An antibody aimed at this site has to satisfy a mixed surface: arginines, a lysine and an aspartate lie among prolines, leucines and exposed backbone, so charged and polar groups need partners right beside patches that call for nonpolar cover. The target is an HTH cro/C1-type domain-containing protein from Actinomycetes, and the binder is an Fv with a heavy chain (HC) and a light chain (LC).

Target sequence: MDTTDQYTQEEIPLSPKGIGTWVRKRRQTLSITQQELATSTNVSRQAIARLEKGSPDVRLSTALDAIQALRGQGNGA

Starting Fv: VH: QVQLVQSGSEVKKPGASVTVSCKASGYTFLDYSIHWVRQAPGQGLEWIGWILLVNGETNYGQKFEDRVSMTRETSISTAYMELRSLRSDDTAVYYCLTNTEESDSLHAYWGQGTLVTVSS VL: DIQMTQSPSTLSASVGDRVTITCRASQTVDDELAWYQQKPGKAPNILIYKASSLANGVPARFSGGGSGTEFTLTISGLQPDDFATYYCQQSYDAPYTFGQGTKVEIK

Co-folded model of the target and the binder:
Amino acid sequence: MDTTDQYTQEEIPLSPKGIGTWVRKRRQTLSITQQELATSTNVSRQAIARLEKGSPDVRLSTALDAIQALRGQGNGA
Amino acid sequence: QVQLVQSGSEVKKPGASVTVSCKASGYTFLDYSIHWVRQAPGQGLEWIGWILLVNGETNYGQKFEDRVSMTRETSISTAYMELRSLRSDDTAVYYCLTNTEESDSLHAYWGQGTLVTVSS
Amino acid sequence: DIQMTQSPSTLSASVGDRVTITCRASQTVDDELAWYQQKPGKAPNILIYKASSLANGVPARFSGGGSGTEFTLTISGLQPDDFATYYCQQSYDAPYTFGQGTKVEIK
Repeated sequence: MDTTDQYTQEEIPLSPKGIGTWVRKRRQTLSITQQELATSTNVSRQAIARLEKGSPDVRLSTALDAIQALRGQGNGA
Repeated sequence: QVQLVQSGSEVKKPGASVTVSCKASGYTFLDYSIHWVRQAPGQGLEWIGWILLVNGETNYGQKFEDRVSMTRETSISTAYMELRSLRSDDTAVYYCLTNTEESDSLHAYWGQGTLVTVSS
Repeated sequence: DIQMTQSPSTLSASVGDRVTITCRASQTVDDELAWYQQKPGKAPNILIYKASSLANGVPARFSGGGSGTEFTLTISGLQPDDFATYYCQQSYDAPYTFGQGTKVEIK
């Protein structure tokens, strides 16, 4: 398992910091801005920024929507 | 209607432990985190830590790390904070709160507070 | 830890006055700054989040400003109900520290 692929596969650390790190790295790998991810997930850019920082105050549903959006974008969109 | 209801006041001796409970209603318990904050009489607010309700992960202020434990019981929508090795300067009102921001709103709710008095 | 310093510690003003409370952070907290109002014997209530966003149900006479290290809470047209202690809190880095508080006394 190479280091880049562990963040694009189905294994995401299930902590606020782990999720935040994965989202930031995956978004940057795809060359997507925070604003673009926010738009595609119907949240504020600030919500994405807090998610990437590992804030415990981001709703679980918001985190899952961002993960789902980023898993779909790199494969054929 | 979202509510956080805390357990009643406690009187403890130095060296004892206390557990404060915080029962949530009116929202999806696991979707949020719970923060704990305290306020000594006549003084300001001090953040203690948070617990992530979905998996029980915690983050404690360094001042409290060796003495505090935060847990939750998801089946009854209740969070707990235990403070061990109590000292007289732990006398305070302890609050639980949720402070969750979504795209267009903030969900910020505080419990009513629990007075813990530590005296010999 | 990020230190939060409020000024003034106590403020006396008359009904109708415009008052400003300042909160200074020891390092940048971007816009991760909230303002709370607390009345004696009660839990705090949020007024402002993200430095300048008015919380739901809060009267429009309250406003927040600033970013980075310096922030303000302004009350335009002070009312008797505004007698309280006000706290800022940063949520940029744990521990999520509070300012020491500003007591507003209405004459």

Every complex described here is a computed model, and every binding outcome is a prediction drawn from such models, not a measurement. Numbering runs sequentially along each chain, without an antibody scheme. Each step starts from the template, meaning the best design up to that point.

## Step 1: HC D31E

HC D31E, in CDR-H1, is predicted to improve binding. The aspartate lies against target R59, forms a salt bridge with it, and shares a backbone hydrogen bond with target L60. Glutamate gives up the salt bridge in this model but keeps the rest and adds hydrogen bonds to the backbone and side chain of target S61. Its extra methylene probably supplies the reach. The change enters the template.

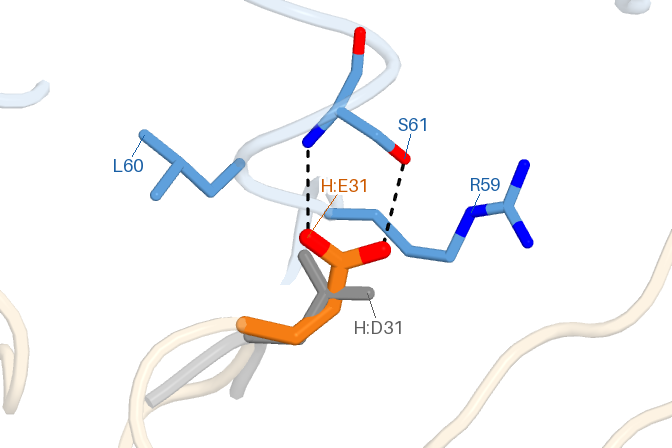
HC D31E near target R59, L60 and S61, with the old side chain gray, the new one orange and target residues blue. These views use one predicted model apiece and draw its polar contacts as dashes; the text follows the consensus of the predictions, so the two can differ.

## Step 2: HC E31R

With HC E31R, predicted affinity falls sharply. The variant cannot be placed reliably, so its contacts are unknown. Arginine would put a positive charge beside target R59 and remove the carboxylate that accepts hydrogen bonds from target S61, either of which could contribute.

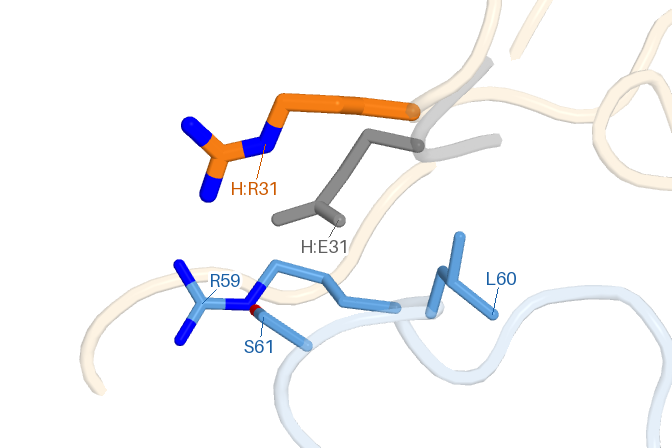
HC E31R laid onto the template's pose, with target R59, L60 and S61.

## Step 3: HC E31L

HC E31L is predicted to weaken binding. No dependable geometry emerges, but a leucine side chain cannot hydrogen-bond to target S61, which suggests that hydrocarbon contact with target R59 is not enough. Glutamate stays.

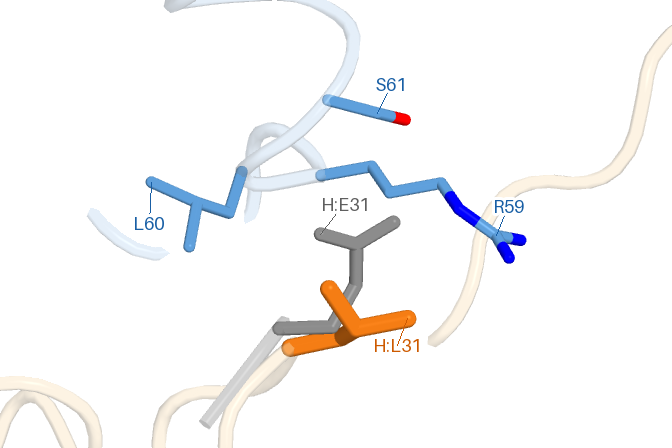
HC E31L beside target R59, L60 and S61.

## Step 4: HC Y32R

The neighboring change HC Y32R is predicted to destabilize the complex. The template's tyrosine rests against target R59, and aromatic rings are good partners for a flat guanidinium group. The new arginine's position is uncertain, though it plausibly trades that pairing for charge repulsion.

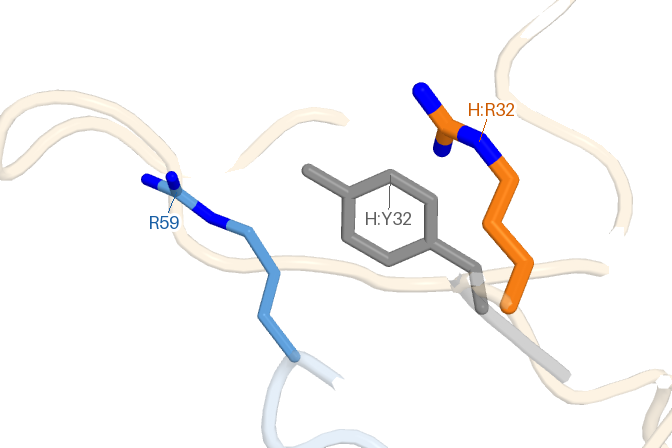
HC Y32R beside target R59.

## Step 5: HC S33L

Predicted affinity falls with HC S33L. This CDR-H1 serine sits against target P56 and hydrogen-bonds to its backbone and to target D57. Leucine, which the model cannot settle, lacks the hydroxyl and may be too bulky for so close an approach.

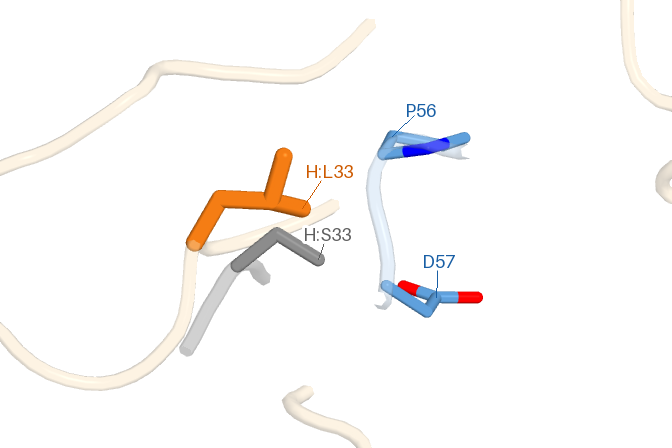
HC S33L with target P56 and D57.

## Step 6: HC L30F/E101K

Together, HC L30F/E101K are predicted to impair binding. In the template, HC L30 in CDR-H1 only grazes target L60, while HC E101 in CDR-H3 forms a salt bridge with target R50. Reversing that charge is a likely cause, but the variant has no trustworthy arrangement and the phenylalanine's share cannot be separated.

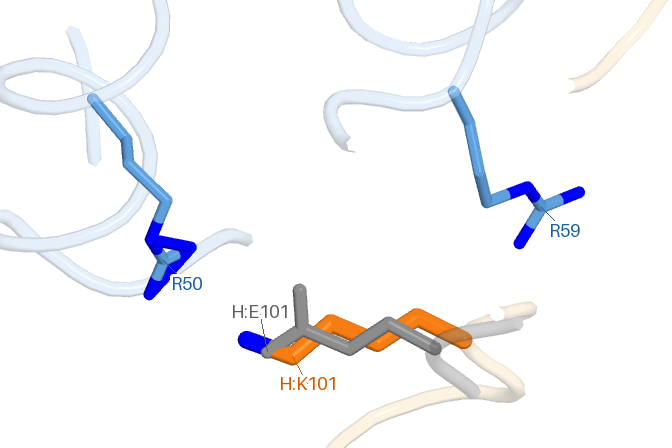
HC E101K with target R50 and R59.

## Step 7: HC Y32D/LC Y92W

HC Y32D/LC Y92W is predicted to be severely damaging. The first change removes the ring lying against target R59, and the second enlarges the CDR-L3 ring that meets target K53. Lost packing, crowding or both could be responsible, as the new contacts are unresolved.

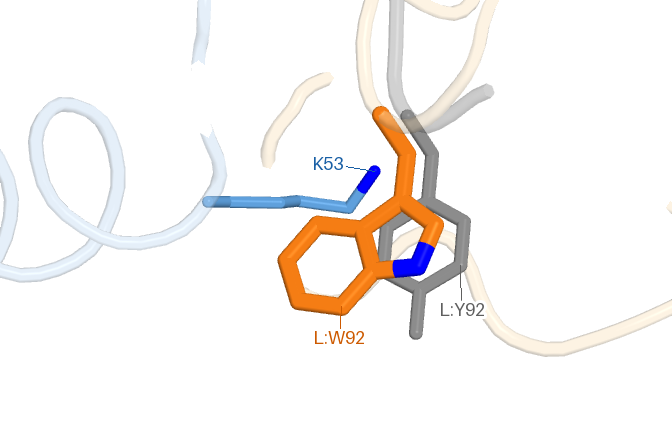
LC Y92W laid onto the template's pose, with target K53.

## Step 8: HC L52S

HC L52S, in CDR-H2, is predicted to weaken binding greatly. Leucine covers the nonpolar ring of target P16. The variant's placement is unclear, but a small, polar serine would presumably leave that surface without a hydrophobic partner.

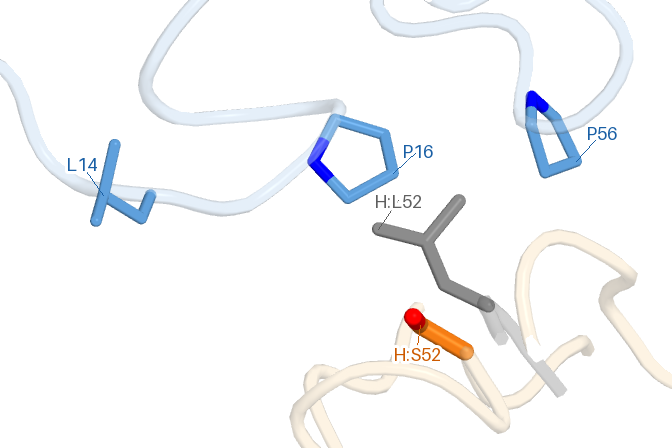
HC L52S among target L14, P16 and P56.

## Step 9: HC H35A/LC D93Y

Predicted affinity falls steeply for HC H35A/LC D93Y. HC H35 in CDR-H1 hydrogen-bonds to target D57, whereas LC D93 in CDR-L3 has no lasting contact. Alanine cannot replace the histidine's bond, which could explain the loss, but with no reliable model and both changes present, the tyrosine may also matter.

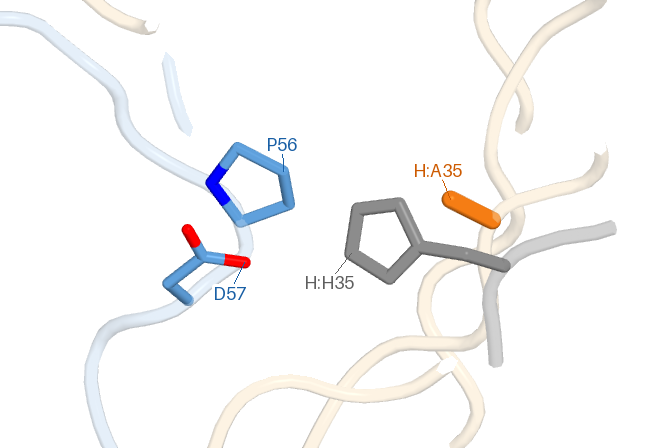
HC H35A with target P56 and D57.

## Step 10: HC E102M

HC E102M is predicted to be tolerated, leaving binding about the same. This CDR-H3 glutamate only brushes target R59, and methionine makes no persistent contact, so the position seems to contribute little. The template keeps glutamate.

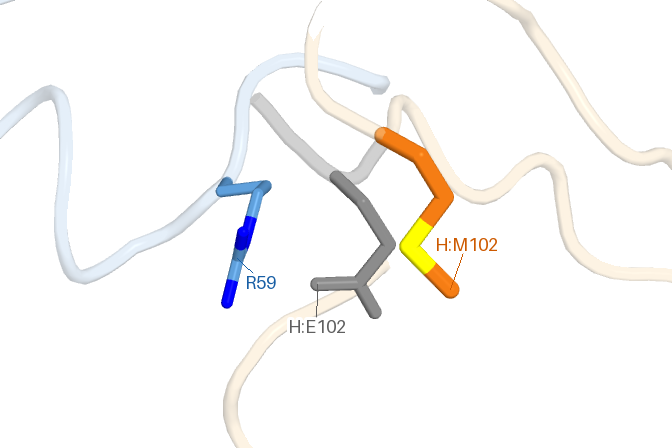
HC E102M near target R59.

## Step 11: HC Y32L/N55F

The pair HC Y32L/N55F is predicted to destabilize the complex. Leucine replaces the aromatic partner of target R59, and phenylalanine adds bulk in CDR-H2, where asparagine lightly touches target L14. Neither new side chain can be located with confidence, and either could account for the result.

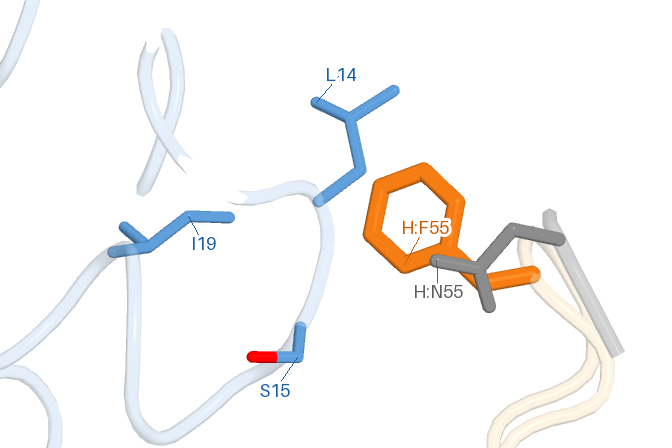
HC N55F with target L14, S15 and I19.

## Step 12: HC Y32E

HC Y32E is predicted to impair binding severely. An acid might seem a natural match for target R59, yet no credible bound geometry results. Basic, acidic and aliphatic replacements have all fared worse here, some alongside other changes, which suggests that the tyrosine's broad ring matters more than complementary charge.

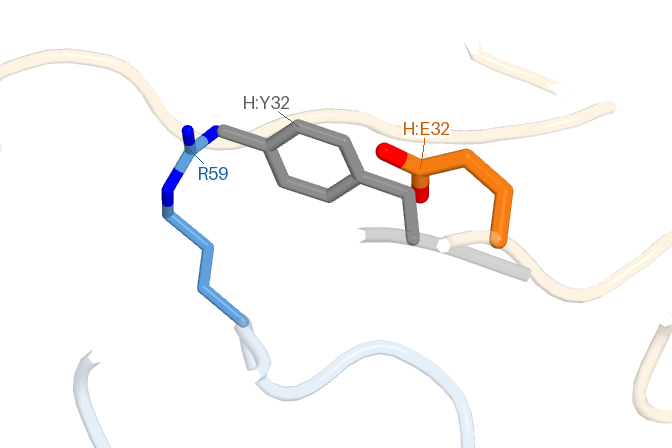
HC Y32E beside target R59.

## Step 13: HC L52F

With HC L52F, predicted affinity rises sharply. Phenylalanine keeps leucine's contact with target P16 and extends over target S15. Elsewhere, HC S33 loses its hydrogen bond to target D57, and HC E57 loses its contact with target S15. Read alongside the serine variant, this suggests that broad nonpolar coverage here is worth those losses. The change joins the template.

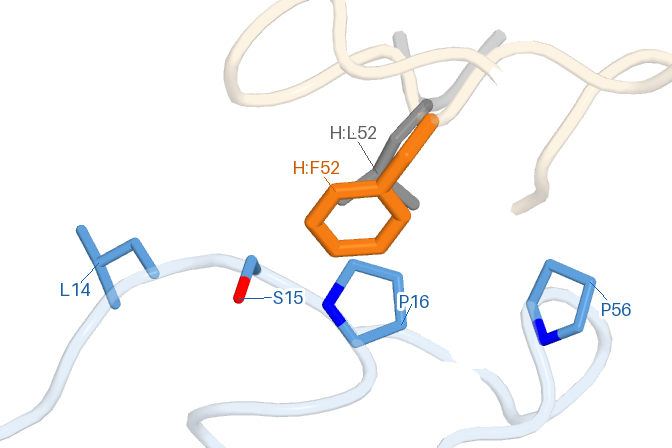
HC L52F among target L14, S15, P16 and P56.

## Step 14: LC D93E

LC D93E leaves predicted affinity essentially unchanged. Aspartate makes only glancing contact with target K53, and the longer glutamate finds no steady partner, as suits a position at the rim. The template is retained.

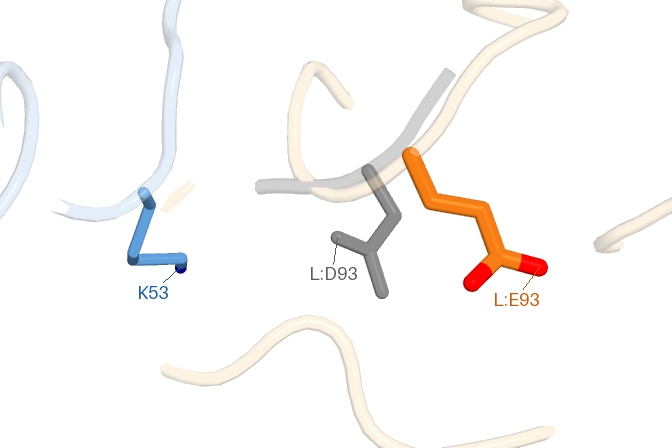
LC D93E near target K53.

## Step 15: HC E101Y/LC D93E

HC E101Y/LC D93E is predicted to be advantageous. Tyrosine lies against target R50 in place of the glutamate's salt bridge, while LC E93 again has no steady partner. Since LC D93E alone is neutral, the tyrosine is the likely source of the gain, perhaps by offering the arginine an aromatic face.

The surrounding interface also shifts. HC F52 reaches target I19, HC E57 regains target S15, and HC N99 hydrogen-bonds to target D57. Packing is lost between HC E31 and target S61 and between LC E32 and target R50, as is a hydrogen bond from the LC Y92 backbone to target K53. Both changes are carried forward.

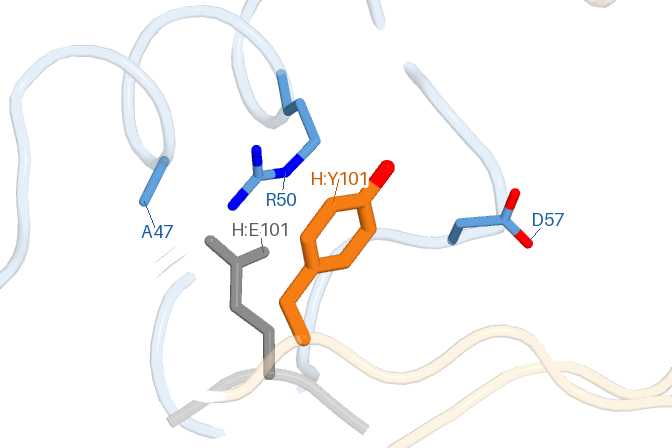
HC E101Y with target A47, R50 and D57.

## Step 16: HC L53I/N55A/A108S

HC L53I/N55A/A108S is predicted to strengthen binding. Alanine at HC 55 stays against target L14 but loses asparagine's hydrogen bond to that residue's backbone. HC 53 in CDR-H2 and HC 108 in CDR-H3 have no persistent target contact before or after, and HC Y32 newly meets target V58. These contacts do not clearly explain the gain, and no single change can be credited. All three enter the template.

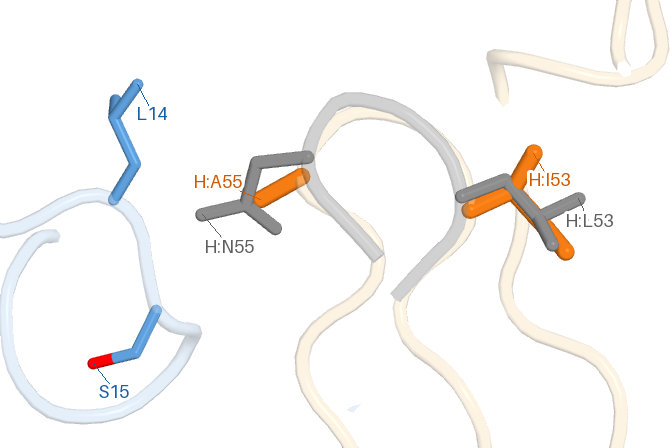
HC L53I/N55A with target L14 and S15.

## Step 17: HC E31N/HC E57L/LC Y96L

HC E31N/HC E57L/LC Y96L is predicted to destabilize the complex greatly. In this template, HC E31 has a salt bridge with target R59 as well as hydrogen bonds to target L60 and S61. HC E57 in CDR-H2 lies against target S15, and LC Y96 in CDR-L3 skims target P56. Neutral asparagine cannot keep the salt bridge, but the variant's geometry is undetermined and any of the changes may contribute. None is kept.

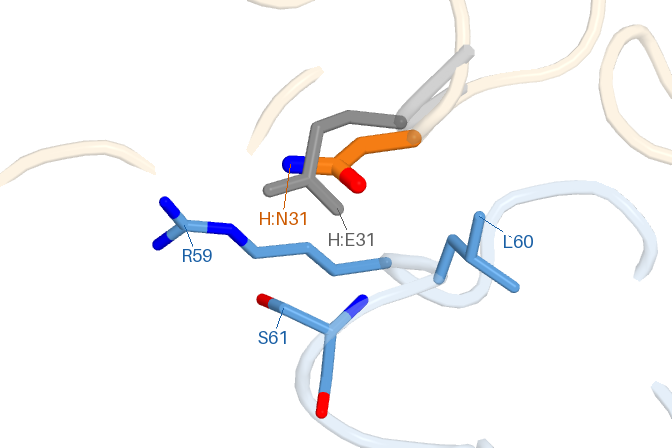
HC E31N laid onto the template's pose, with target R59, L60 and S61.

## Final design

The best design is that of step 16, carrying HC D31E/L52F/L53I/N55A/E101Y/A108S and LC D93E. Its predicted affinity is far above that of the starting Fv, and its interface is modeled with confidence.

Final Fv: VH: QVQLVQSGSEVKKPGASVTVSCKASGYTFLEYSIHWVRQAPGQGLEWIGWIFIVAGETNYGQKFEDRVSMTRETSISTAYMELRSLRSDDTAVYYCLTNTYESDSLHSYWGQGTLVTVSS VL: DIQMTQSPSTLSASVGDRVTITCRASQTVDDELAWYQQKPGKAPNILIYKASSLANGVPARFSGGGSGTEFTLTISGLQPDDFATYYCQQSYEAPYTFGQGTKVEIK

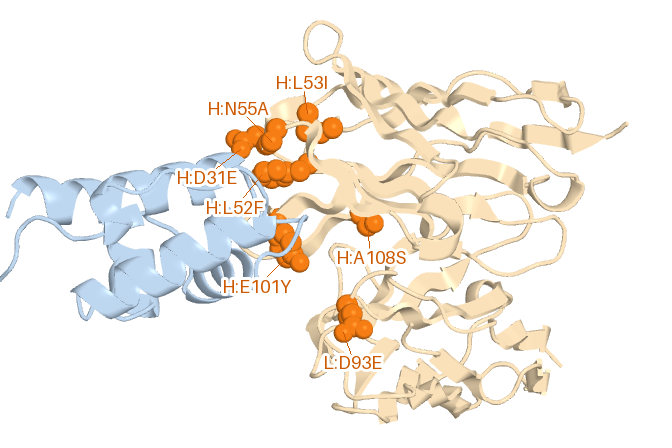
The final complex, with the target pale blue, the binder pale orange and side chains that differ from the start as orange spheres.

## What the target wants

The predictions favor an interface carried mainly by the heavy chain, with aromatic side chains against both prolines and arginines. HC F52 covers target L14, S15, P16 and I19, and HC W50 spans target P16 and P56. HC Y32 meets target V58 and R59, and HC Y101 meets target R50. The smaller HC V54 and A55 contact target L60 and L14, respectively.

Among polar contacts, the models favor glutamate at HC 31, long enough to engage target R59 through S61, a small hydroxyl at HC 33 for the backbone of target P56, and hydrogen-bonding side chains at HC 35 and 99 for target D57. Salt bridges from HC D104 to target R50 and from LC E32 to target K53 also appear, though no step tests them.

The predictions argue against basic or aliphatic residues at HC 31, losing the ring at HC 32, bulk at HC 33 and a small polar residue at HC 52. Lysine at HC 101 and alanine at HC 35 are suspect too, but appear only in combined changes. A nearby target arginine is not enough reason to choose an acid: at HC 32, and probably at HC 101, tyrosine is predicted to serve better.